The target is cellulose synthase operon protein D from Enterobacteriaceae.

Target sequence: MNDAQLLKYFQSQQTQPGWFSLLHIMIESMVANAGEEESRQFLVQMGDTLAGRFPLPVARTVGELETQINGRLAIFNWGYIDIEASETAMLIRHMALPVPGEEAQQASWNNAFSAVLEGVYARWIRDQGGKPHVSLWRESSPSTTVVHFRYQISR

Starting antibody Fv, with VH and VL each numbered sequentially: VH: QVQLVQSGAEVKKPGASVKVSCKASGYTFTDRNMHWVRQAPGQGLEWIGYIDRDDGKAYYNQKFKNRVTMTRDTSTSTAYMELSRLRSEDTAVYYCAREGSTLFPGVGDLDIWGQGTTLTVSS VL: DIQMTQSPSSLSASVGDRVTITCKASQSITSGSYKRLNWYQQKPGKAPKLLIYAASYLESGVPSRFSGSGSGTDFTLTISPVQAEDFATYYCQQIYSKPLTFGAGTKLELK

Co-folded model of the target and the binder:
Amino acid sequence: MNDAQLLKYFQSQQTQPGWFSLLHIMIESMVANAGEEESRQFLVQMGDTLAGRFPLPVARTVGELETQINGRLAIFNWGYIDIEASETAMLIRHMALPVPGEEAQQASWNNAFSAVLEGVYARWIRDQGGKPHVSLWRESSPSTTVVHFRYQISR
Amino acid sequence: QVQLVQSGAEVKKPGASVKVSCKASGYTFTDRNMHWVRQAPGQGLEWIGYIDRDDGKAYYNQKFKNRVTMTRDTSTSTAYMELSRLRSEDTAVYYCAREGSTLFPGVGDLDIWGQGTTLTVSS
Amino acid sequence: DIQMTQSPSSLSASVGDRVTITCKASQSITSGSYKRLNWYQQKPGKAPKLLIYAASYLESGVPSRFSGSGSGTDFTLTISPVQAEDFATYYCQQIYSKPLTFGAGTKLELK
């Protein structure tokens, strides 16, 4: 058995055919009608709203926050994260993201889903006591299934 | 075994100053804010202020402005509180207490307390 | 400054009783889902001990007979059933804004 075959099998479990396809079409239509930047802002707002509906328990350590975020992501079947923290920042590495099977669609999906996750993480962190004026943003996407976000706590 | 061990009881006259120490052990001293709280005989708890874990700056309850100074020595894992121009109403037990959260500073839940330092101010 | 009003100031109970202590803030101390209210227990001659943080979360090592609830301005500590070691003074504390403030305390006495 090879790891690539196992990876494809588990990826297919994340992307329920009807709902995932519909969501992808909705996002494509949004971008086509409103453009990428306006769509991104709206997707961030949708993420904020989603996080408000699924609040995290209070965390007192980075390890507790990581555990609680992973609990919610497991319910969503949206992969998992780790958090690397310094005195001035947190780096959130999100792994095993759901992605479309069609390779040509993966970059646009990654951009859109990353915007949703920016909203989700910004809201969850703010609700935990993070300052409302501190930014969270997508820092990089090392692969189609991995996205890194940065939260900078000194501004 | 996380511990905060404070200096011993003090007896002072009005107008004097006192400096109370609080030595931390069992954790990384600079990971958590340190607070000071006092309790007059038969009374409730009163927050005095804290030292920020990141930059070592102190933030004080305005009630004590210009009379309190909080410092720390990271090399000995020791926090200090100095109260000047003492009055009889400063007679109290003084506690150091650390914040329970390392995630966002200034949360203020106080999970570990020192044993207290009794200050008596009498003429 | 946020004032914290505890009631009652004292109460008597027997071992086995259910006891409820209330704490009211002069303004909302909830930020999103974070309820910025703590409960402490203090026995005579001892430092306070953290029981509950964020209104309802038990500190490590605290027995499950202690519970907390509430939101906004109104918060409750419940002890059920009361044990012999629970006779003490209880304080609420808000951590929403500086200065941090405590309630005046509730003394739980053996009946």

Every structure and binding effect described here is predicted by computation, not measured.

## Variant 1

Q: VL Tyr34 rests against target Val58 and Gln128. What does VL p.Tyr34Lys do?

A: Predicted binding is weaker, so the starting design remains the running best. The variant has no reliable modelled pose, though lysine plausibly makes a poor substitute for the ring's broad packing surface.

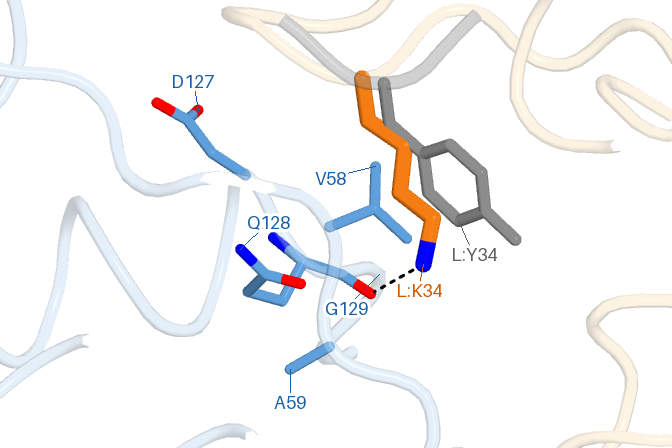
VL p.Tyr34Lys near target Val58 and Gln128, with the old side chain gray, the new one orange and target residues blue. In every panel, a dashed line is a polar contact in that particular model; the description keeps to bonds found in a majority of the models.

## Variant 2

Q: VH Gly100 only grazes target Arg60. How does VH p.Gly100Asp fare?

A: Computed binding goes down, and the change is dropped. Aspartate could in principle pair with arginine, but the complex is too uncertain to show contacts. There may be little room here for a charged group.

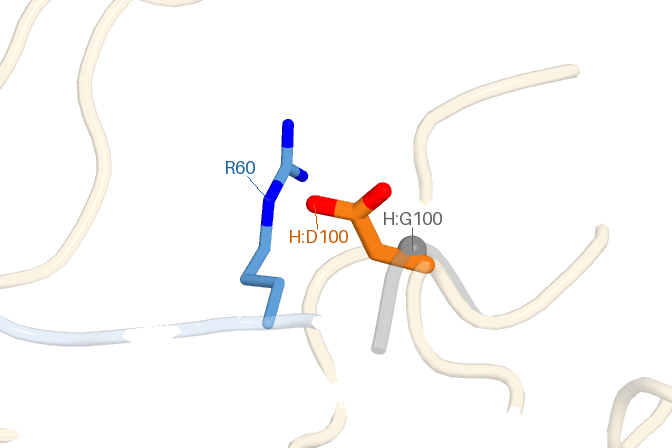
VH p.Gly100Asp, overlaid on the earlier design's pose, beside target Arg60.

## Variant 3

Q: VH Asp54 has no consistent target contact, while VH Phe104 sits among target Met90, Ile125, Gln128, Gly129, Gly130 and Tyr151. What follows from VH p.Asp54His with VH p.Phe104Trp?

A: Predicted binding is about the same, and the pair is not adopted. VH His54 meets target Glu87, and VH Trp104 fills the same pocket while hydrogen bonding to the backbone of target Gln128. The contacts do not explain why these additions bring no gain.

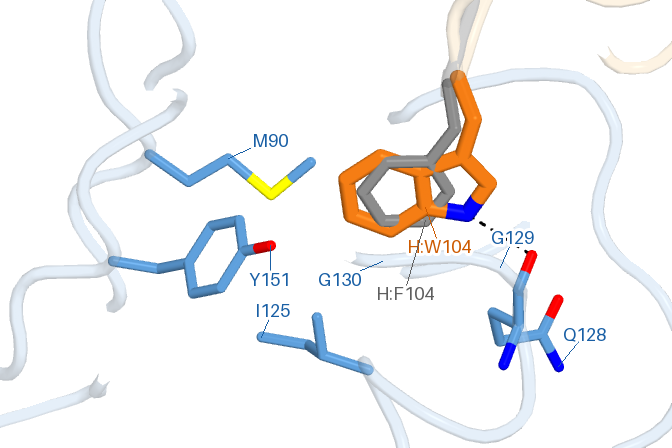
VH p.Phe104Trp among target Met90, Ile125, Gln128 and Tyr151.

## Variant 4

Q: VL Arg36 brushes target Gly129. What if VL p.Arg36Phe accompanies VH p.Asp54His and VH p.Phe104Trp?

A: Computed binding rises sharply, and all three changes enter the running best. The two VH residues make the same contacts as in variant 3, and VL Phe36 lies against target Gly129. VH Pro105 now reaches target Ile153, and the VL Ser33 backbone hydrogen bonds to target Asp127, although VH Asp52 nears the like charge of target Glu87.

Only the VL change separates this from variant 3, so it makes the difference in this background. Removing a long, positive side chain may let the neighboring loops settle closer.

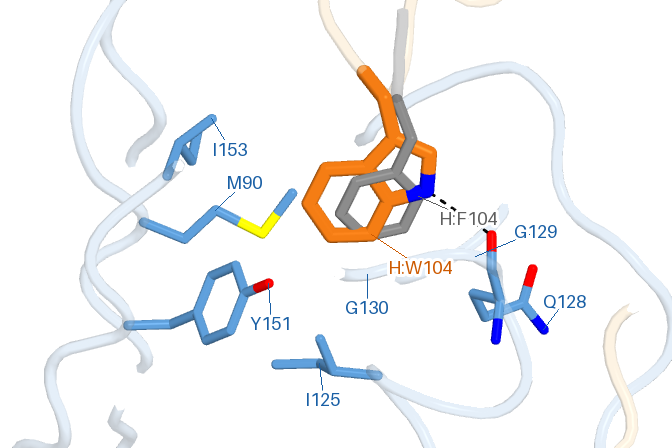
VH p.Phe104Trp with target Met90, Ile125, Tyr151 and Ile153.

## Variant 5

Q: With VL Phe36 lying against target Gly129, what is the effect of VL p.Phe36Trp?

A: It is expected to hurt, so phenylalanine stays. Tryptophan still meets target Gly129, and VL Tyr53 picks up target Val58, but VH Leu103 loses target Ala59. The bigger ring may nudge the interface out of its better fit.

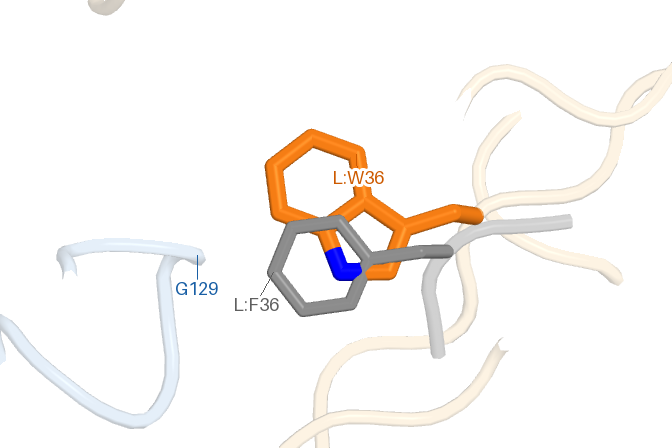
VL p.Phe36Trp beside target Gly129.

## Variant 6

Q: VL Tyr34 now touches target Val58, Asp127, Gln128 and Gly129. How does VL p.Tyr34Lys do in this setting?

A: Predicted binding is much weaker, and tyrosine is retained. No dependable pose emerges. As in variant 1, the likely cost is lost aromatic packing, which the nearby acid of target Asp127 apparently cannot offset.

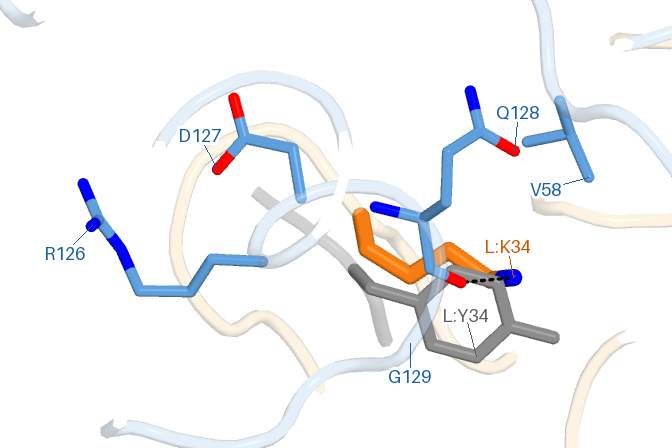
VL p.Tyr34Lys near target Val58, Asp127, Gln128 and Gly129.

## Variant 7

Q: VH Val107 makes no lasting target contact, and VL Phe36 covers target Gly129. What comes of VH p.Val107Gly plus VL p.Phe36Ser?

A: Computed binding goes up, and both join the running best. Neither new residue holds onto the target, so contacts do not explain the gain, and neither change can be credited alone. The result does suggest that losing arginine mattered more in variant 4 than gaining a ring.

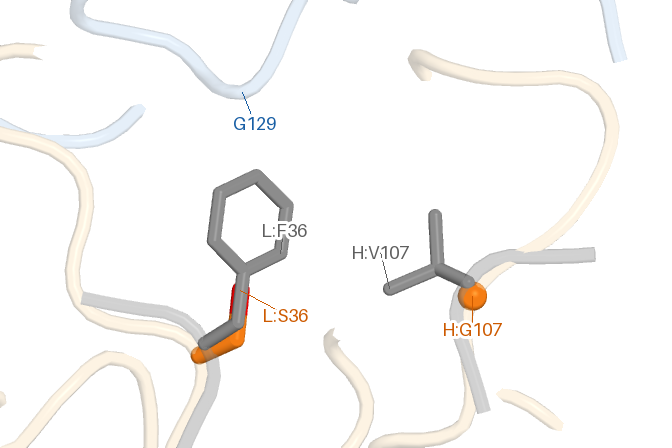
VL p.Phe36Ser and VH p.Val107Gly, with target Gly129.

## Variant 8

Q: VH Ser101 and VH Thr102 hydrogen bond to the backbone of target Arg60, and VL Ala54 touches target Val58. What happens with VH p.Ser101Asp, VH p.Thr102Glu and VL p.Ala54Phe?

A: Together they are expected to hurt greatly, and none is kept. The binder cannot be placed with confidence. Carboxylates cannot donate hydrogen bonds as the old hydroxyls can, and phenylalanine may crowd target Val58, but these possible causes are not separated.

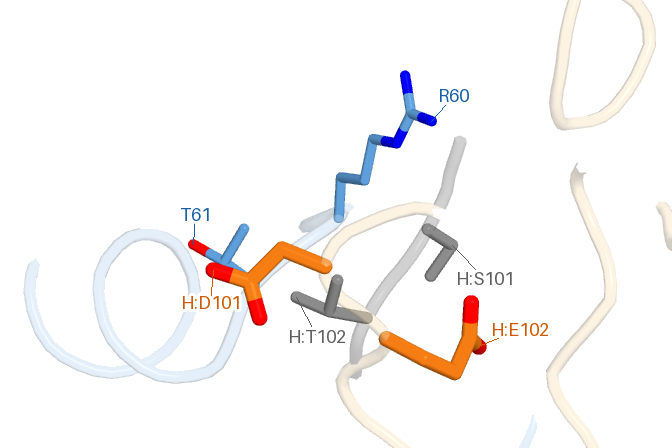
VH p.Thr102Glu and VH p.Ser101Asp beside target Arg60 and Thr61.

## Variant 9

Q: VH Gly106 has no regular partner on the target. What does VH p.Gly106Asp bring?

A: Predicted binding is stronger, making this the running best. The aspartate only skims target Arg155, while VH Pro105 gains contact with target Glu87. Loose charge attraction or a steadier loop could be responsible.

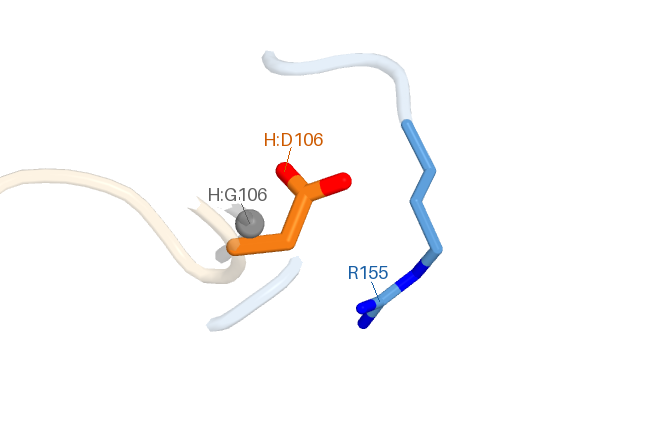
VH p.Gly106Asp near target Arg155.

## Variant 10

Q: VL Gly32 grazes target Asp127, and VL Tyr34 touches target Val58, Gln128 and Gly129. VL Tyr57 lies against target Pro57 and Val58, hydrogen bonding to the latter's backbone. How do VL p.Gly32Pro, p.Tyr34Glu and p.Tyr57Trp fare together?

A: Computed binding falls steeply, and the running best stands. The new contacts are unresolved. Losing the VL Tyr34 ring is a plausible cause, given the lysine results, but a distorted loop or a lost hydrogen bond could also contribute.

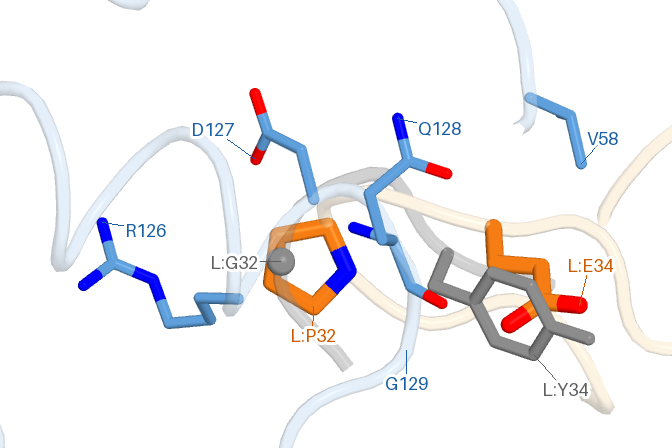
VL p.Tyr34Glu and VL p.Gly32Pro near target Val58, Asp127 and Gln128.

## Variant 11

Q: Target Arg60 is touched lightly by VH Gly100 and more fully by the framework residue VL Tyr53. What about VH p.Gly100Ala with VL p.Tyr53Phe?

A: Predicted binding holds roughly level, and neither is carried forward. Both contacts persist, though VH Leu103 loses target Ala59. The tyrosine hydroxyl seems dispensable, and VH position 100 appears to accept a methyl group more readily than an acid.

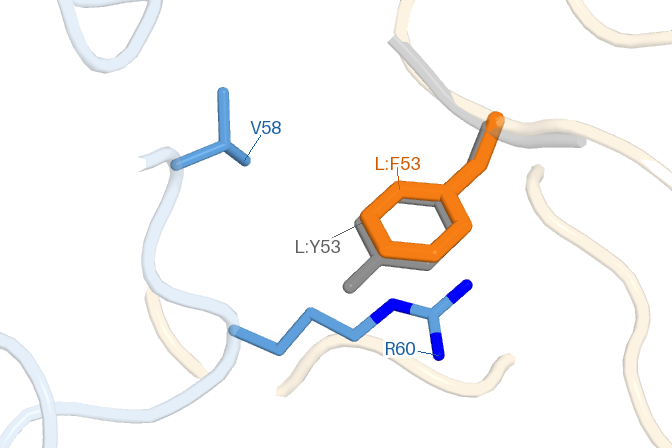
VL p.Tyr53Phe with target Val58 and Arg60.

## Variant 12

Q: VL Tyr34 spans target Val58, Gln128 and Gly129. Where does VL p.Tyr34Trp lead?

A: Computed binding is essentially unchanged, so tyrosine stays. Tryptophan preserves those contacts and adds target Asp127. This supports the idea that the site needs an aromatic face, with no clear reward for a larger one.

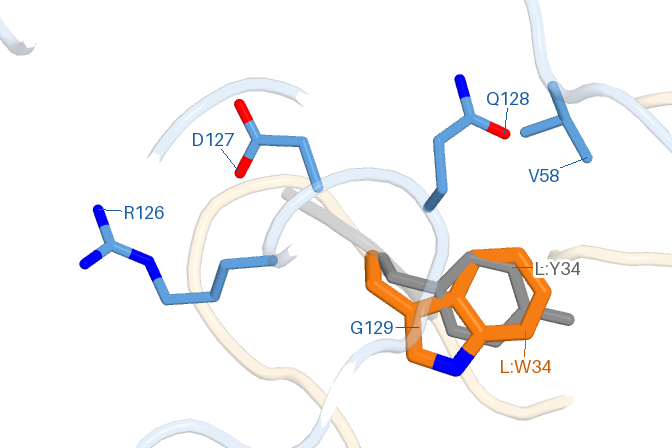
VL p.Tyr34Trp beside target Val58, Asp127, Gln128 and Gly129.

## Variant 13

Q: VH Tyr50 hydrogen bonds to target Arg155, VH Pro105 rests on target Glu87 and Ile153, and VH Asp109 forms a salt bridge with target Arg60. What results from VH p.Tyr50Val, p.Pro105Ala and p.Asp109Trp?

A: Predicted binding is far weaker, and the set is discarded. There is no trustworthy pose to inspect. The changes remove a hydroxyl, a loop-stiffening ring and a complementary charge, any of which might matter.

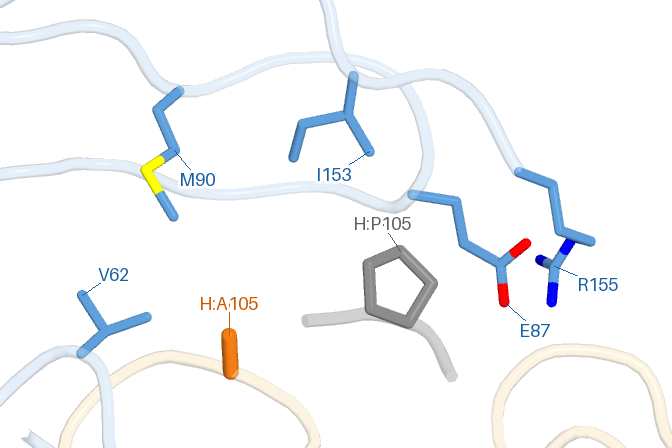
VH p.Pro105Ala, overlaid on the earlier design's pose, near target Glu87 and Ile153.

## Variant 14

Q: VH Pro105 meets target Glu87 and Ile153, VL Tyr34 meets target Val58, Gln128 and Gly129, and VL Glu59 forms a salt bridge with target Arg60. What do VH p.Pro105Tyr, VL p.Tyr34Arg and VL p.Glu59Leu do?

A: They send computed binding down a long way, and none is adopted. The binding geometry is uncertain. A charged residue at VL position 34 again accompanies a loss, but crowding by the new tyrosine or the missing salt bridge may share the blame.

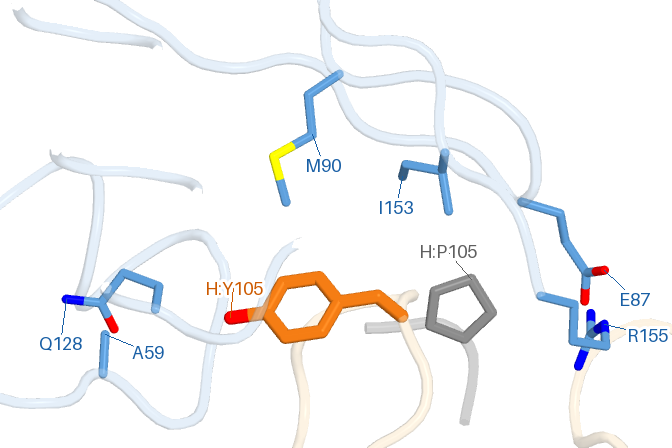
VH p.Pro105Tyr, overlaid on the earlier design's pose, among target Glu87, Met90 and Ile153.

## Variant 15

Q: VL Ala54 sits against target Val58. What is the effect of VL p.Ala54Val?

A: It is expected to make little difference, and alanine remains. Valine keeps the contact, while VL Tyr57 loses target Pro57. A little extra bulk seems tolerated without improving the fit.

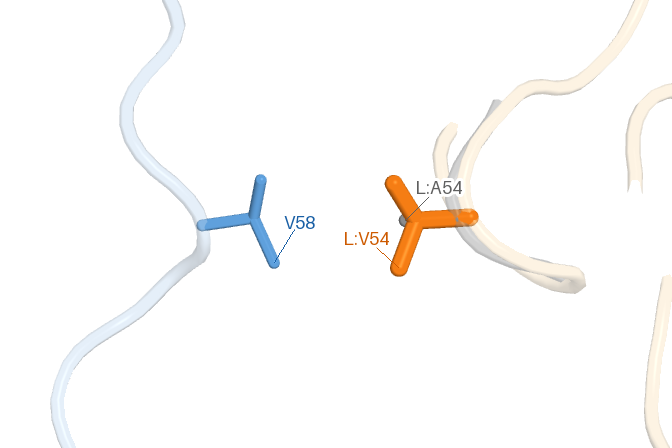
VL p.Ala54Val beside target Val58.

## The overall best design

Variant 9 is the best overall, with predicted binding far stronger than at the start and a confidently modelled interface. It carries VH p.Asp54His, p.Phe104Trp, p.Gly106Asp and p.Val107Gly, plus VL p.Arg36Ser.

Final sequence: VH: QVQLVQSGAEVKKPGASVKVSCKASGYTFTDRNMHWVRQAPGQGLEWIGYIDRHDGKAYYNQKFKNRVTMTRDTSTSTAYMELSRLRSEDTAVYYCAREGSTLWPDGGDLDIWGQGTTLTVSS VL: DIQMTQSPSSLSASVGDRVTITCKASQSITSGSYKSLNWYQQKPGKAPKLLIYAASYLESGVPSRFSGSGSGTDFTLTISPVQAEDFATYYCQQIYSKPLTFGAGTKLELK

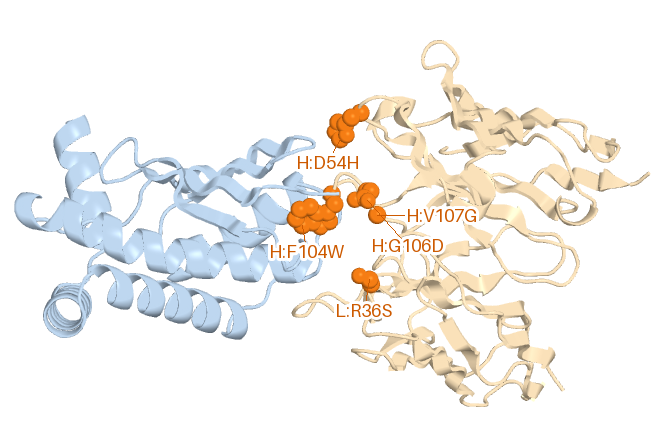
The whole final complex, with the target pale blue, the binder pale orange and side chains that differ from the start as orange spheres.

## What this target wants from a binder

The predictions favor a binder that surrounds target Arg60. VH Ser101, Thr102 and Leu103 hydrogen bond to its backbone, VH Asp109 and VL Glu59 answer its charge, and VL position 53 supplies a ring. Nearby, VH Leu103 covers target Val62 and Leu65, and an aromatic residue at VH position 104 fills the pocket lined by target Met90, Ile125 and Tyr151.

Around target Val58, they favor an aromatic residue at VL position 34, a small nonpolar one at VL position 54, and the hydrogen-bonding VL Tyr57. Toward target Glu87 and Arg155, the best design uses VH Tyr50, His54 and Pro105, and aspartate is preferred to glycine at VH position 106. Serine at VL position 36 is favored together with glycine at VH position 107.

The clearest things to avoid are lysine at VL position 34, aspartate at VH position 100, and arginine or tryptophan at VL position 36. Replacing the polar partners of target Arg60 also looks risky, though that evidence comes only from combined changes.